Mutating a nanobody against nascent polypeptide-associated complex protein

The target is nascent polypeptide-associated complex protein, with this sequence: MFGGGGMNPRKMQQMMEQMGIDVDELDATEVVISLDDGTEVVFSDPDVTKMDARGQETYQVLGDPVERDAADAIEAAPADDSDDTDDDDAIPQGDVDIVVQRASVPEDEAREALEAADGDLAAAIDHVDE

The starting binder is a nanobody, numbered sequentially along its chain: EVQLVESGGGLVQPGGSLRLSCAASGFTISSNFMSWVRQAPGKGLEWVSYIIPYTDITNYADSVKGRFTISRDNSKNTLYLQMNSLRAEDTASYYCARMDVFRYSYDVWGQGTLVTVSS

Computed backbone of the complex, before any changes:
């Protein structure tokens, strides 16, 4: 161990710059690692740092990851027929979001299509799909 | 316990060669960013060379490029510095160190080995 005369962090950073080592912090909102068994390791709001030395890029990801099945993340939103859960007059926001996502239309158009189709999700998507 | 132990320093004439060794214990050299750093008498630390983990990609300070070669032997968990065409200005204590590049630090150091280049 280098005895009690440790290097000044600023001088260390200058030395690494002379070495051609670049370190950048990334403002990441999410990191997803997709595994070959169909699961995902998901970091929400991680601390992500990129290092580049001689063209070799290395990323450090720090956080508390969770595992999920990729199929669960995909199927939860779009494939379910809405069973009525009985907002009387109101069209469920979930159905509106599905039409927006599937038909690539603004929320206002998606809501109008659902109202015209009496809340029928498949009919609403067909209505706006052109 | 994490350790680095340097050896191979000594007195050598200008134009001569030395090979420094750095034996690591408590961690695997091949998975770590490893570096040689030197300190000439009365001067600050100067980086010499590094080798990138999991690769054979290396880099050298301009003052030693073409004369020094960093390498590692993963089966012996040992880092080397082959120093050829030595000059008086290469006189220094040479340290093997593990870098934590993400914290801008050397987090493991050896005790150093002295190289003296003199007539």
């Amino acid at each position: 161990m280098f005895g009690g005369g440790g290097m000044n962090p600023r001088k260390m950073q200058q030395m690494m710059e002379q070495m051609g080592i670049d370190v950048d912090e990334l403002d990441a909102t999410e990191v997803v690692i997709s595994l070959d068994d169909g699961t995902e390791v998901v970091f929400s709001d991680p601390d992500v740092t990129k290092m580049d030395a001689r063209g070799q890029e290395t990323y450090q990801v720090l956080g508390d990851p969770v595992e999920r099945d990729a199929a669960d993340a995909i199927e939860a939103a779009p494939a379910d027929d809405s069973d009525d859960t009985d907002d009387d007059d109101a069209i469920p926001q979930g159905d509106v979001d599905i039409v927006v996502q599937r038909a690539s239309v603004p929320e206002d158009e998606a809501r109008e299509a659902l109202e015209a189709a009496d809340g029928d999700l498949a009919a609403a998507i067909d209505h706006v799909d052109e | 316990e994490v350790q680095l132990v340097e050896s191979g320093g000594g007195l050598v004439q200008p134009g001569g060669s030395l090979r420094l060794s750095c034996a690591a214990s408590g961690f695997t050299i091949s998975s770590n960013f490893m570096s040689w750093v030197r300190q000439a008498p009365g001067k600050g630390l100067e980086w010499v060379s590094y080798i990138i983990p999991y690769t054979d990609i290396t880099n050298y300070a301009d003052s030693v490029k073409g004369r020094f070669t960093i390498s590692r032997d993963n089966s012996k968990n040992t880092l080397y510095l082959q120093m050829n065409s030595l000059r008086a200005e290469d006189t220094a204590s040479y340290y093997c160190a593990r870098m934590d590049v993400f914290r801008y630090s050397y987090d493991v150091w050896g005790q150093g080995t002295l190289v003296t280049v003199s007539s």

The structures and binding effects we discuss all come from computation, and none has been measured.

We begin with Y106L, in the binder's CDR3, which is predicted to be neutral. The tyrosine lies against M12 and M15 on a helix of the target, whereas leucine reaches only M12. Giving up the ring and the M15 contact has no clear cost, which suggests that a smaller hydrophobic side chain is enough here. The starting design remains the current lead.

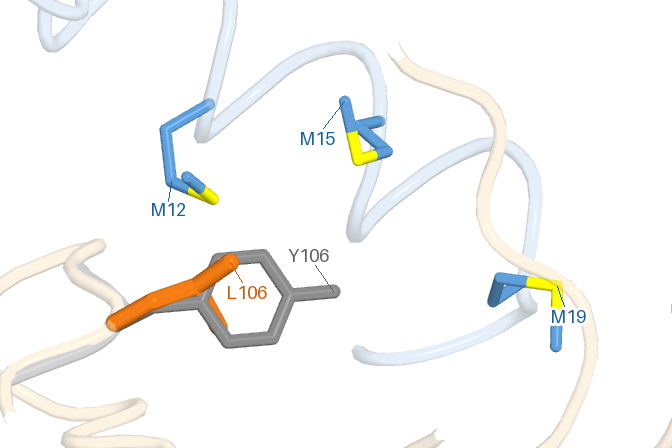
Y106L near target M12, M15 and M19, with the old side chain in gray, the new one in orange and target residues in blue. In every panel, a dashed line is a polar contact in that particular model; the description keeps to bonds found in a majority of the models.

With V101P, also in CDR3, the modelled interface improves. Valine touches target M16 and M51, and proline keeps only M51, a strand residue, so the contacts alone do not explain the gain. Proline restricts the backbone, and it may hold the loop in a shape that suits the target. This variant becomes the current lead.

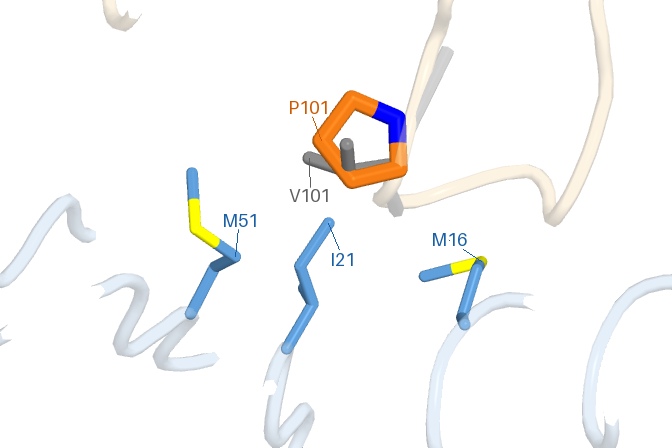
V101P with target M16, I21 and M51.

The next variant combines F33H in CDR1 with S105D in CDR3, and it is predicted to bind far worse. In the lead, F33 rests on target I21, M51 and A53, while S105 only grazes M12. The variant cannot be placed reliably on the target, so we have no new contacts to inspect. A polar ring on a hydrophobic patch could be costly, as could a charge near a methionine, but we cannot separate the two effects.

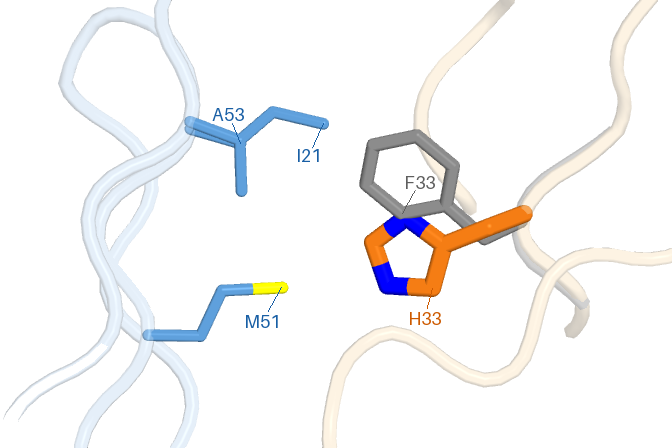
F33H with target I21, M51 and A53.

F102Q together with Y104R is predicted to be strongly deleterious. In the lead, F102 lies across the target's strands at T49, M51, T58 and Q60, and Y104 covers helix residues including Q13 and M16, along with V23. After the mutations, no dependable binding arrangement emerges. Replacing two broad aromatic faces with flexible polar chains plausibly removes much of the CDR3 packing, though the share of each is unknown.

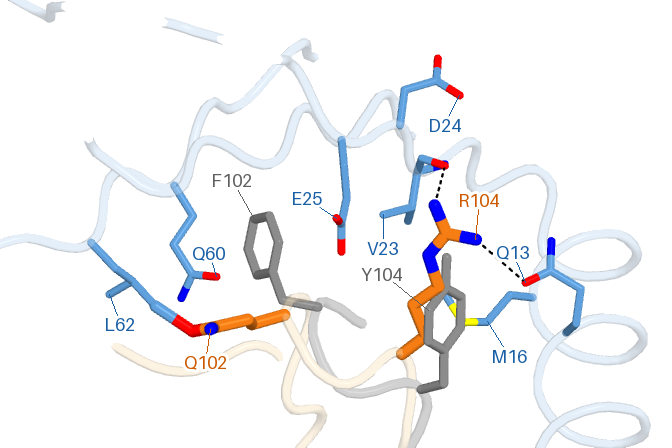
F102Q and Y104R among target residues including Q13, M16, V23 and Q60.

Moving to the binder's CDR2, T58Y leaves predicted binding essentially unchanged. Threonine and tyrosine both hydrogen bond to target R54 through their own backbone. That bond needs no particular side chain, and the added ring finds nothing on the target to lean on. The current lead keeps its threonine.

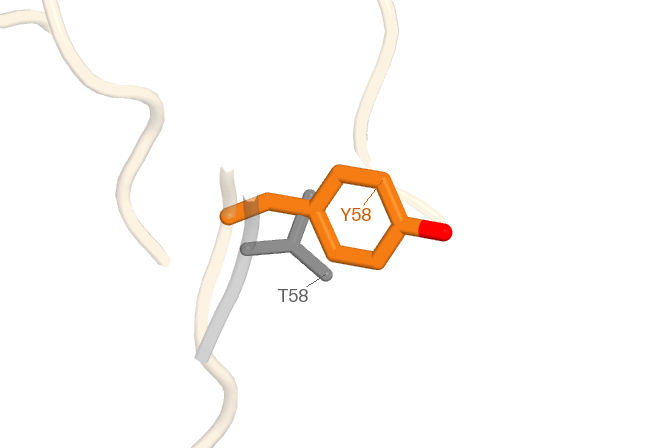
T58Y, with no target residue near enough to be drawn.

When F33V is made alone, the modelled interface deteriorates. Of phenylalanine's partners on the target, I21, M51 and A53, valine retains only M51. Elsewhere, binder I52 loses touch with target R54, and binder Y106 with target M15. Valine is still hydrophobic, so the likely problem is reach: the ring spans a patch that a short, branched side chain cannot cover. We stay with F33.

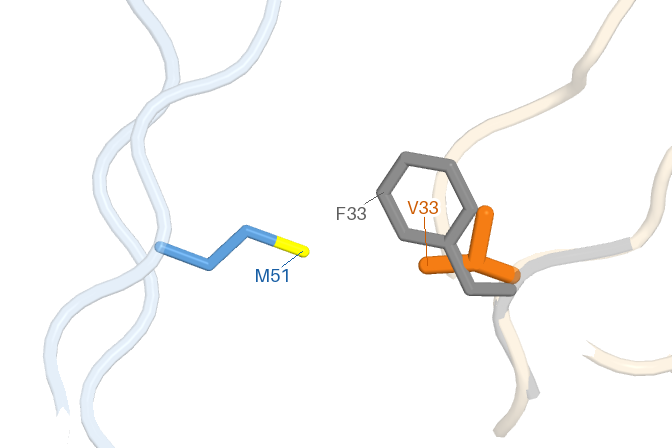
F33V beside target M51, with the old binder superimposed on the new pose.

Now we pair F33D with F102A, and the variant is predicted to bind much worse. The two phenylalanines of the lead approach target M51 from CDR1 and CDR3, and without them the binder's position becomes too uncertain to describe. Aspartate would bring a charge to a nonpolar patch, and alanine would leave the strand surface largely uncovered. Either could account for the loss, and neither is carried forward.

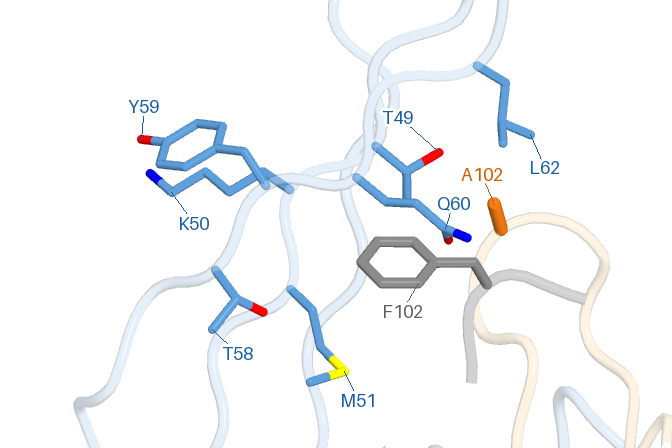
F102A with target residues including T49, M51, T58 and Q60.

Y50M, in CDR2, is predicted to be deleterious. The tyrosine hydrogen bonds to the backbone of target M19 and sits against M19, I21 and R54. Methionine touches M15 instead, and the binder shifts on the target. Binder F33 trades A53 for M16, binder I52 leaves A53 for M19 and I21, and framework residue W47 comes away from M19. The tyrosine thus appears to help set the binder's position, and the new contacts do not make up for its loss.

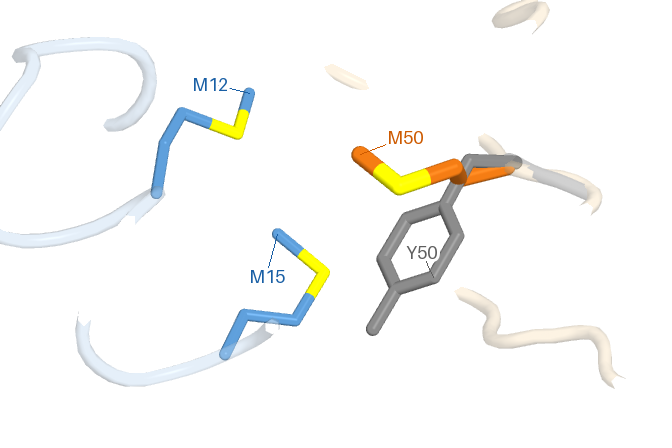
Y50M with target M12 and M15, the old binder being overlaid on the new pose.

The binder is also predicted to bind worse with N59D, another CDR2 mutation. Asparagine hydrogen bonds to the backbone of target M19 and lies against R54. Aspartate stays against R54 and forms a salt bridge with it, but the bond to M19 is gone, as is a contact between framework L45 and target F2. An asparagine amide can donate a hydrogen bond to a backbone carbonyl, which a carboxylate cannot do. That bond seems to be worth more here than the charge pair, and N59 stays.

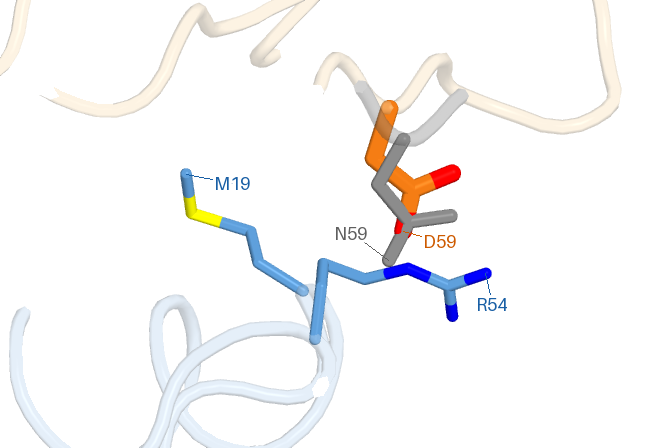
N59D with target M19 and R54.

Y50F is predicted to be highly deleterious. Phenylalanine keeps the ring that lies against target M19, I21 and R54, yet the variant has no convincing placement on the target. The only thing removed is the hydroxyl, which points to the hydrogen bond with the M19 backbone as an anchor. Methionine lacks that bond too, although the contacts do not tell us why it fares less badly. The lead retains Y50.

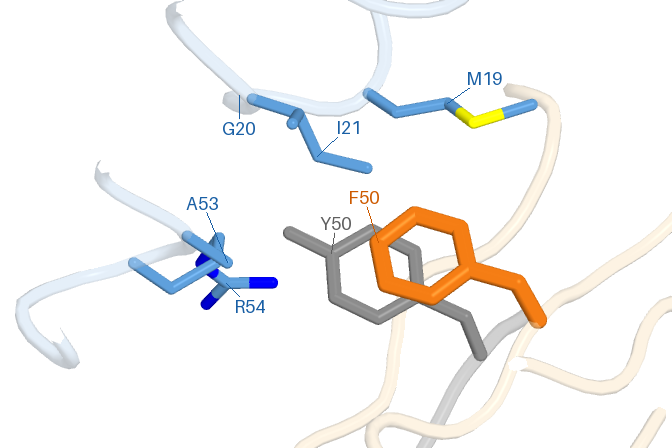
Y50F with target M19, G20, I21, A53 and R54.

For I57V in CDR2 combined with Y106H in CDR3, the modelled interface deteriorates. Valine preserves isoleucine's contact with target R54. Histidine keeps target M12 but lets go of M15, and binder M99 loses its contact with target M19. Leucine at 106 also gave up M15 and was predicted to be neutral, so that loss is unlikely to be the whole reason. Histidine's polarity among methionines may matter, or the shorter side chain at 57 may, and we keep neither mutation.

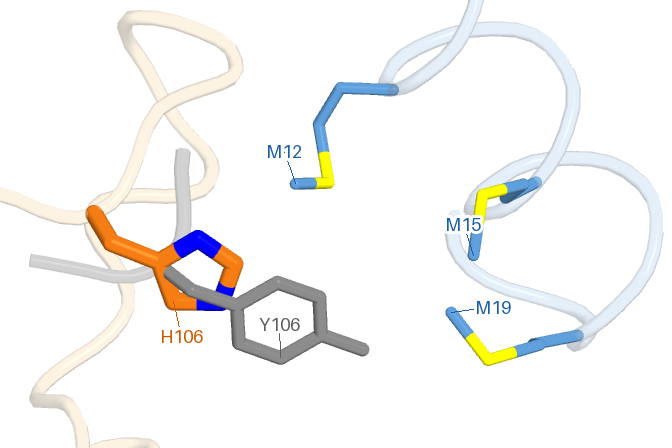
Y106H with target M12, M15 and M19.

With F102V on its own, the variant is predicted to bind far worse. The phenylalanine spreads over target T49, M51, T58 and Q60, and with valine no trustworthy complex is obtained. Here we can assign the effect to one position. A flat ring probably covers this strand surface in a way that a small hydrophobic group cannot, which also fits the paired variants carrying glutamine or alanine there. F102 stays in the lead.

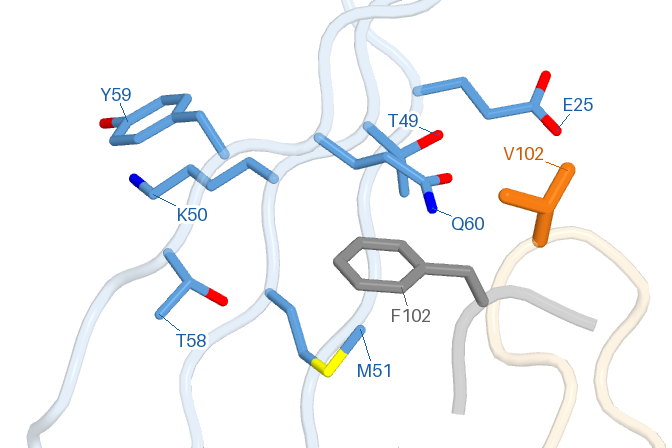
F102V with target residues including T49, M51, T58 and Q60.

Next door in CDR3, R103A is predicted to be beneficial. Neither the arginine nor the alanine makes a lasting contact with the target, so direct interactions offer no explanation. Removing a long, charged side chain might change how the loop holds F102 and Y104, but that is conjecture. The current lead now carries both V101P and R103A.

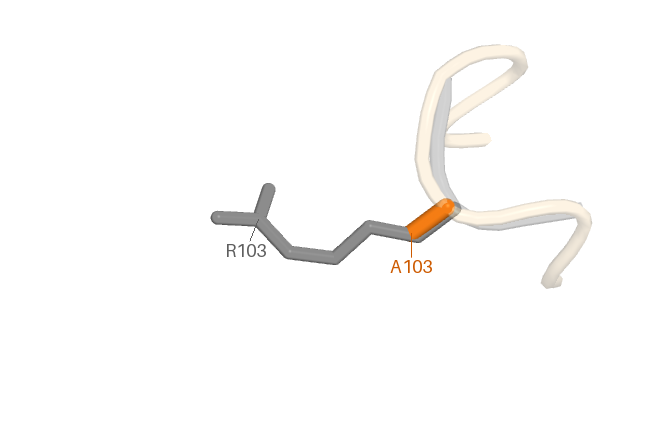
R103A, with no target residue within drawing range.

Adding S35I in CDR1 and Y106V in CDR3 gives a variant that is predicted to bind better. Isoleucine, like the serine before it, only brushes target M19. Valine keeps target M12 and gives up M15, much as leucine did, and binder F33 no longer reaches target A53. These contacts do not account for the improvement. A more hydrophobic residue near M19 might help, or a compact one beside the helix, but neither mutation is tested alone. Both enter the current lead.

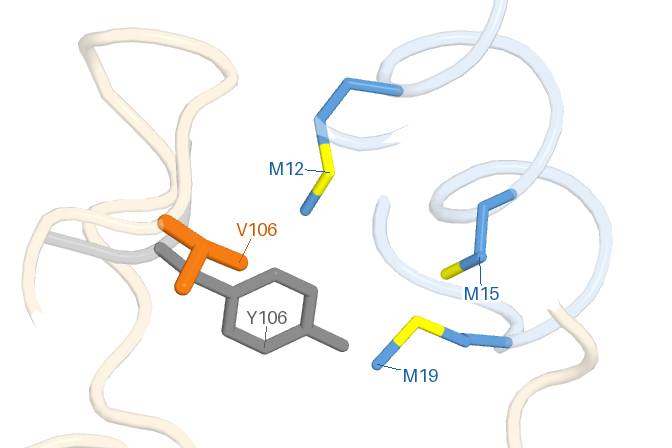
Y106V with target M12, M15 and M19.

With I52F in CDR2 and V106F in CDR3, the modelled interface deteriorates sharply. F52 adds target R54 to the A53 and Q56 that isoleucine touches, and F106 extends from target M12 to M15 and M16. Binder M99 gains M16 and I21 while losing M12, and binder P101 also gains I21. Meanwhile, binder F33 loses I21 and binder Y50 loses R54. The larger rings may disturb residues that were already well seated, though we cannot say which ring is responsible. Added contacts need not mean better predicted binding, and the lead is unchanged.

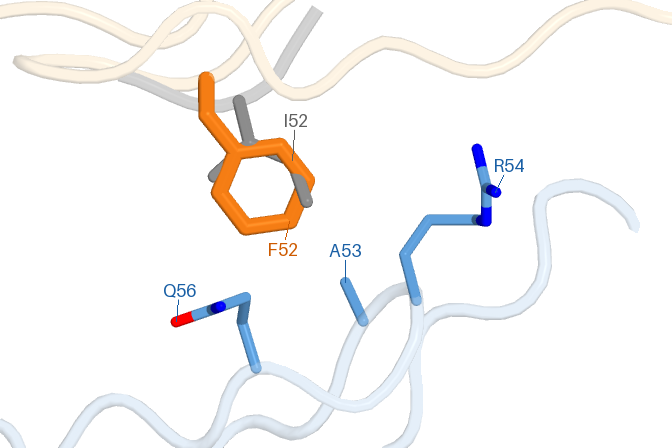
I52F with target A53, R54 and Q56.

The best design overall carries S35I, V101P, R103A and Y106V. It is predicted to bind far better than the starting nanobody, with moderate confidence in the modelled interface. Its sequence is: EVQLVESGGGLVQPGGSLRLSCAASGFTISSNFMIWVRQAPGKGLEWVSYIIPYTDITNYADSVKGRFTISRDNSKNTLYLQMNSLRAEDTASYYCARMDPFAYSVDVWGQGTLVTVSS

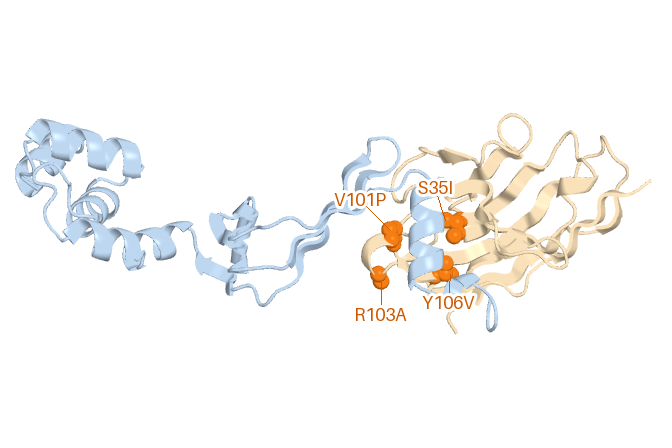
The final complex, with the target in pale blue, the binder in pale orange and side chains that differ from the start as orange spheres.

So what does this target want? The predictions favor a binder that covers its methionine-rich helix and neighboring strands with hydrophobic side chains, anchored by hydrogen bonds to the backbone of target M19. On the binder, that means a large aromatic ring at 33 for target I21 and M51, another at 102 for the strand surface, and tyrosine at 50 and asparagine at 59 for those bonds. Binder W47 and Y104 also cover the helix, although W47 is never varied and Y104 never alone. Binder position 58 contributes through its backbone and accepts either threonine or tyrosine.

Around that core, the predictions favor proline at 101, alanine at 103, and isoleucine at 35 paired with valine at 106. They argue against shrinking either key phenylalanine, removing the Y50 hydroxyl, exchanging the N59 hydrogen bond for a salt bridge, or placing phenylalanines at 52 and 106 together. Polar replacements for the contacting rings also look unfavorable, though that evidence comes only from paired mutations.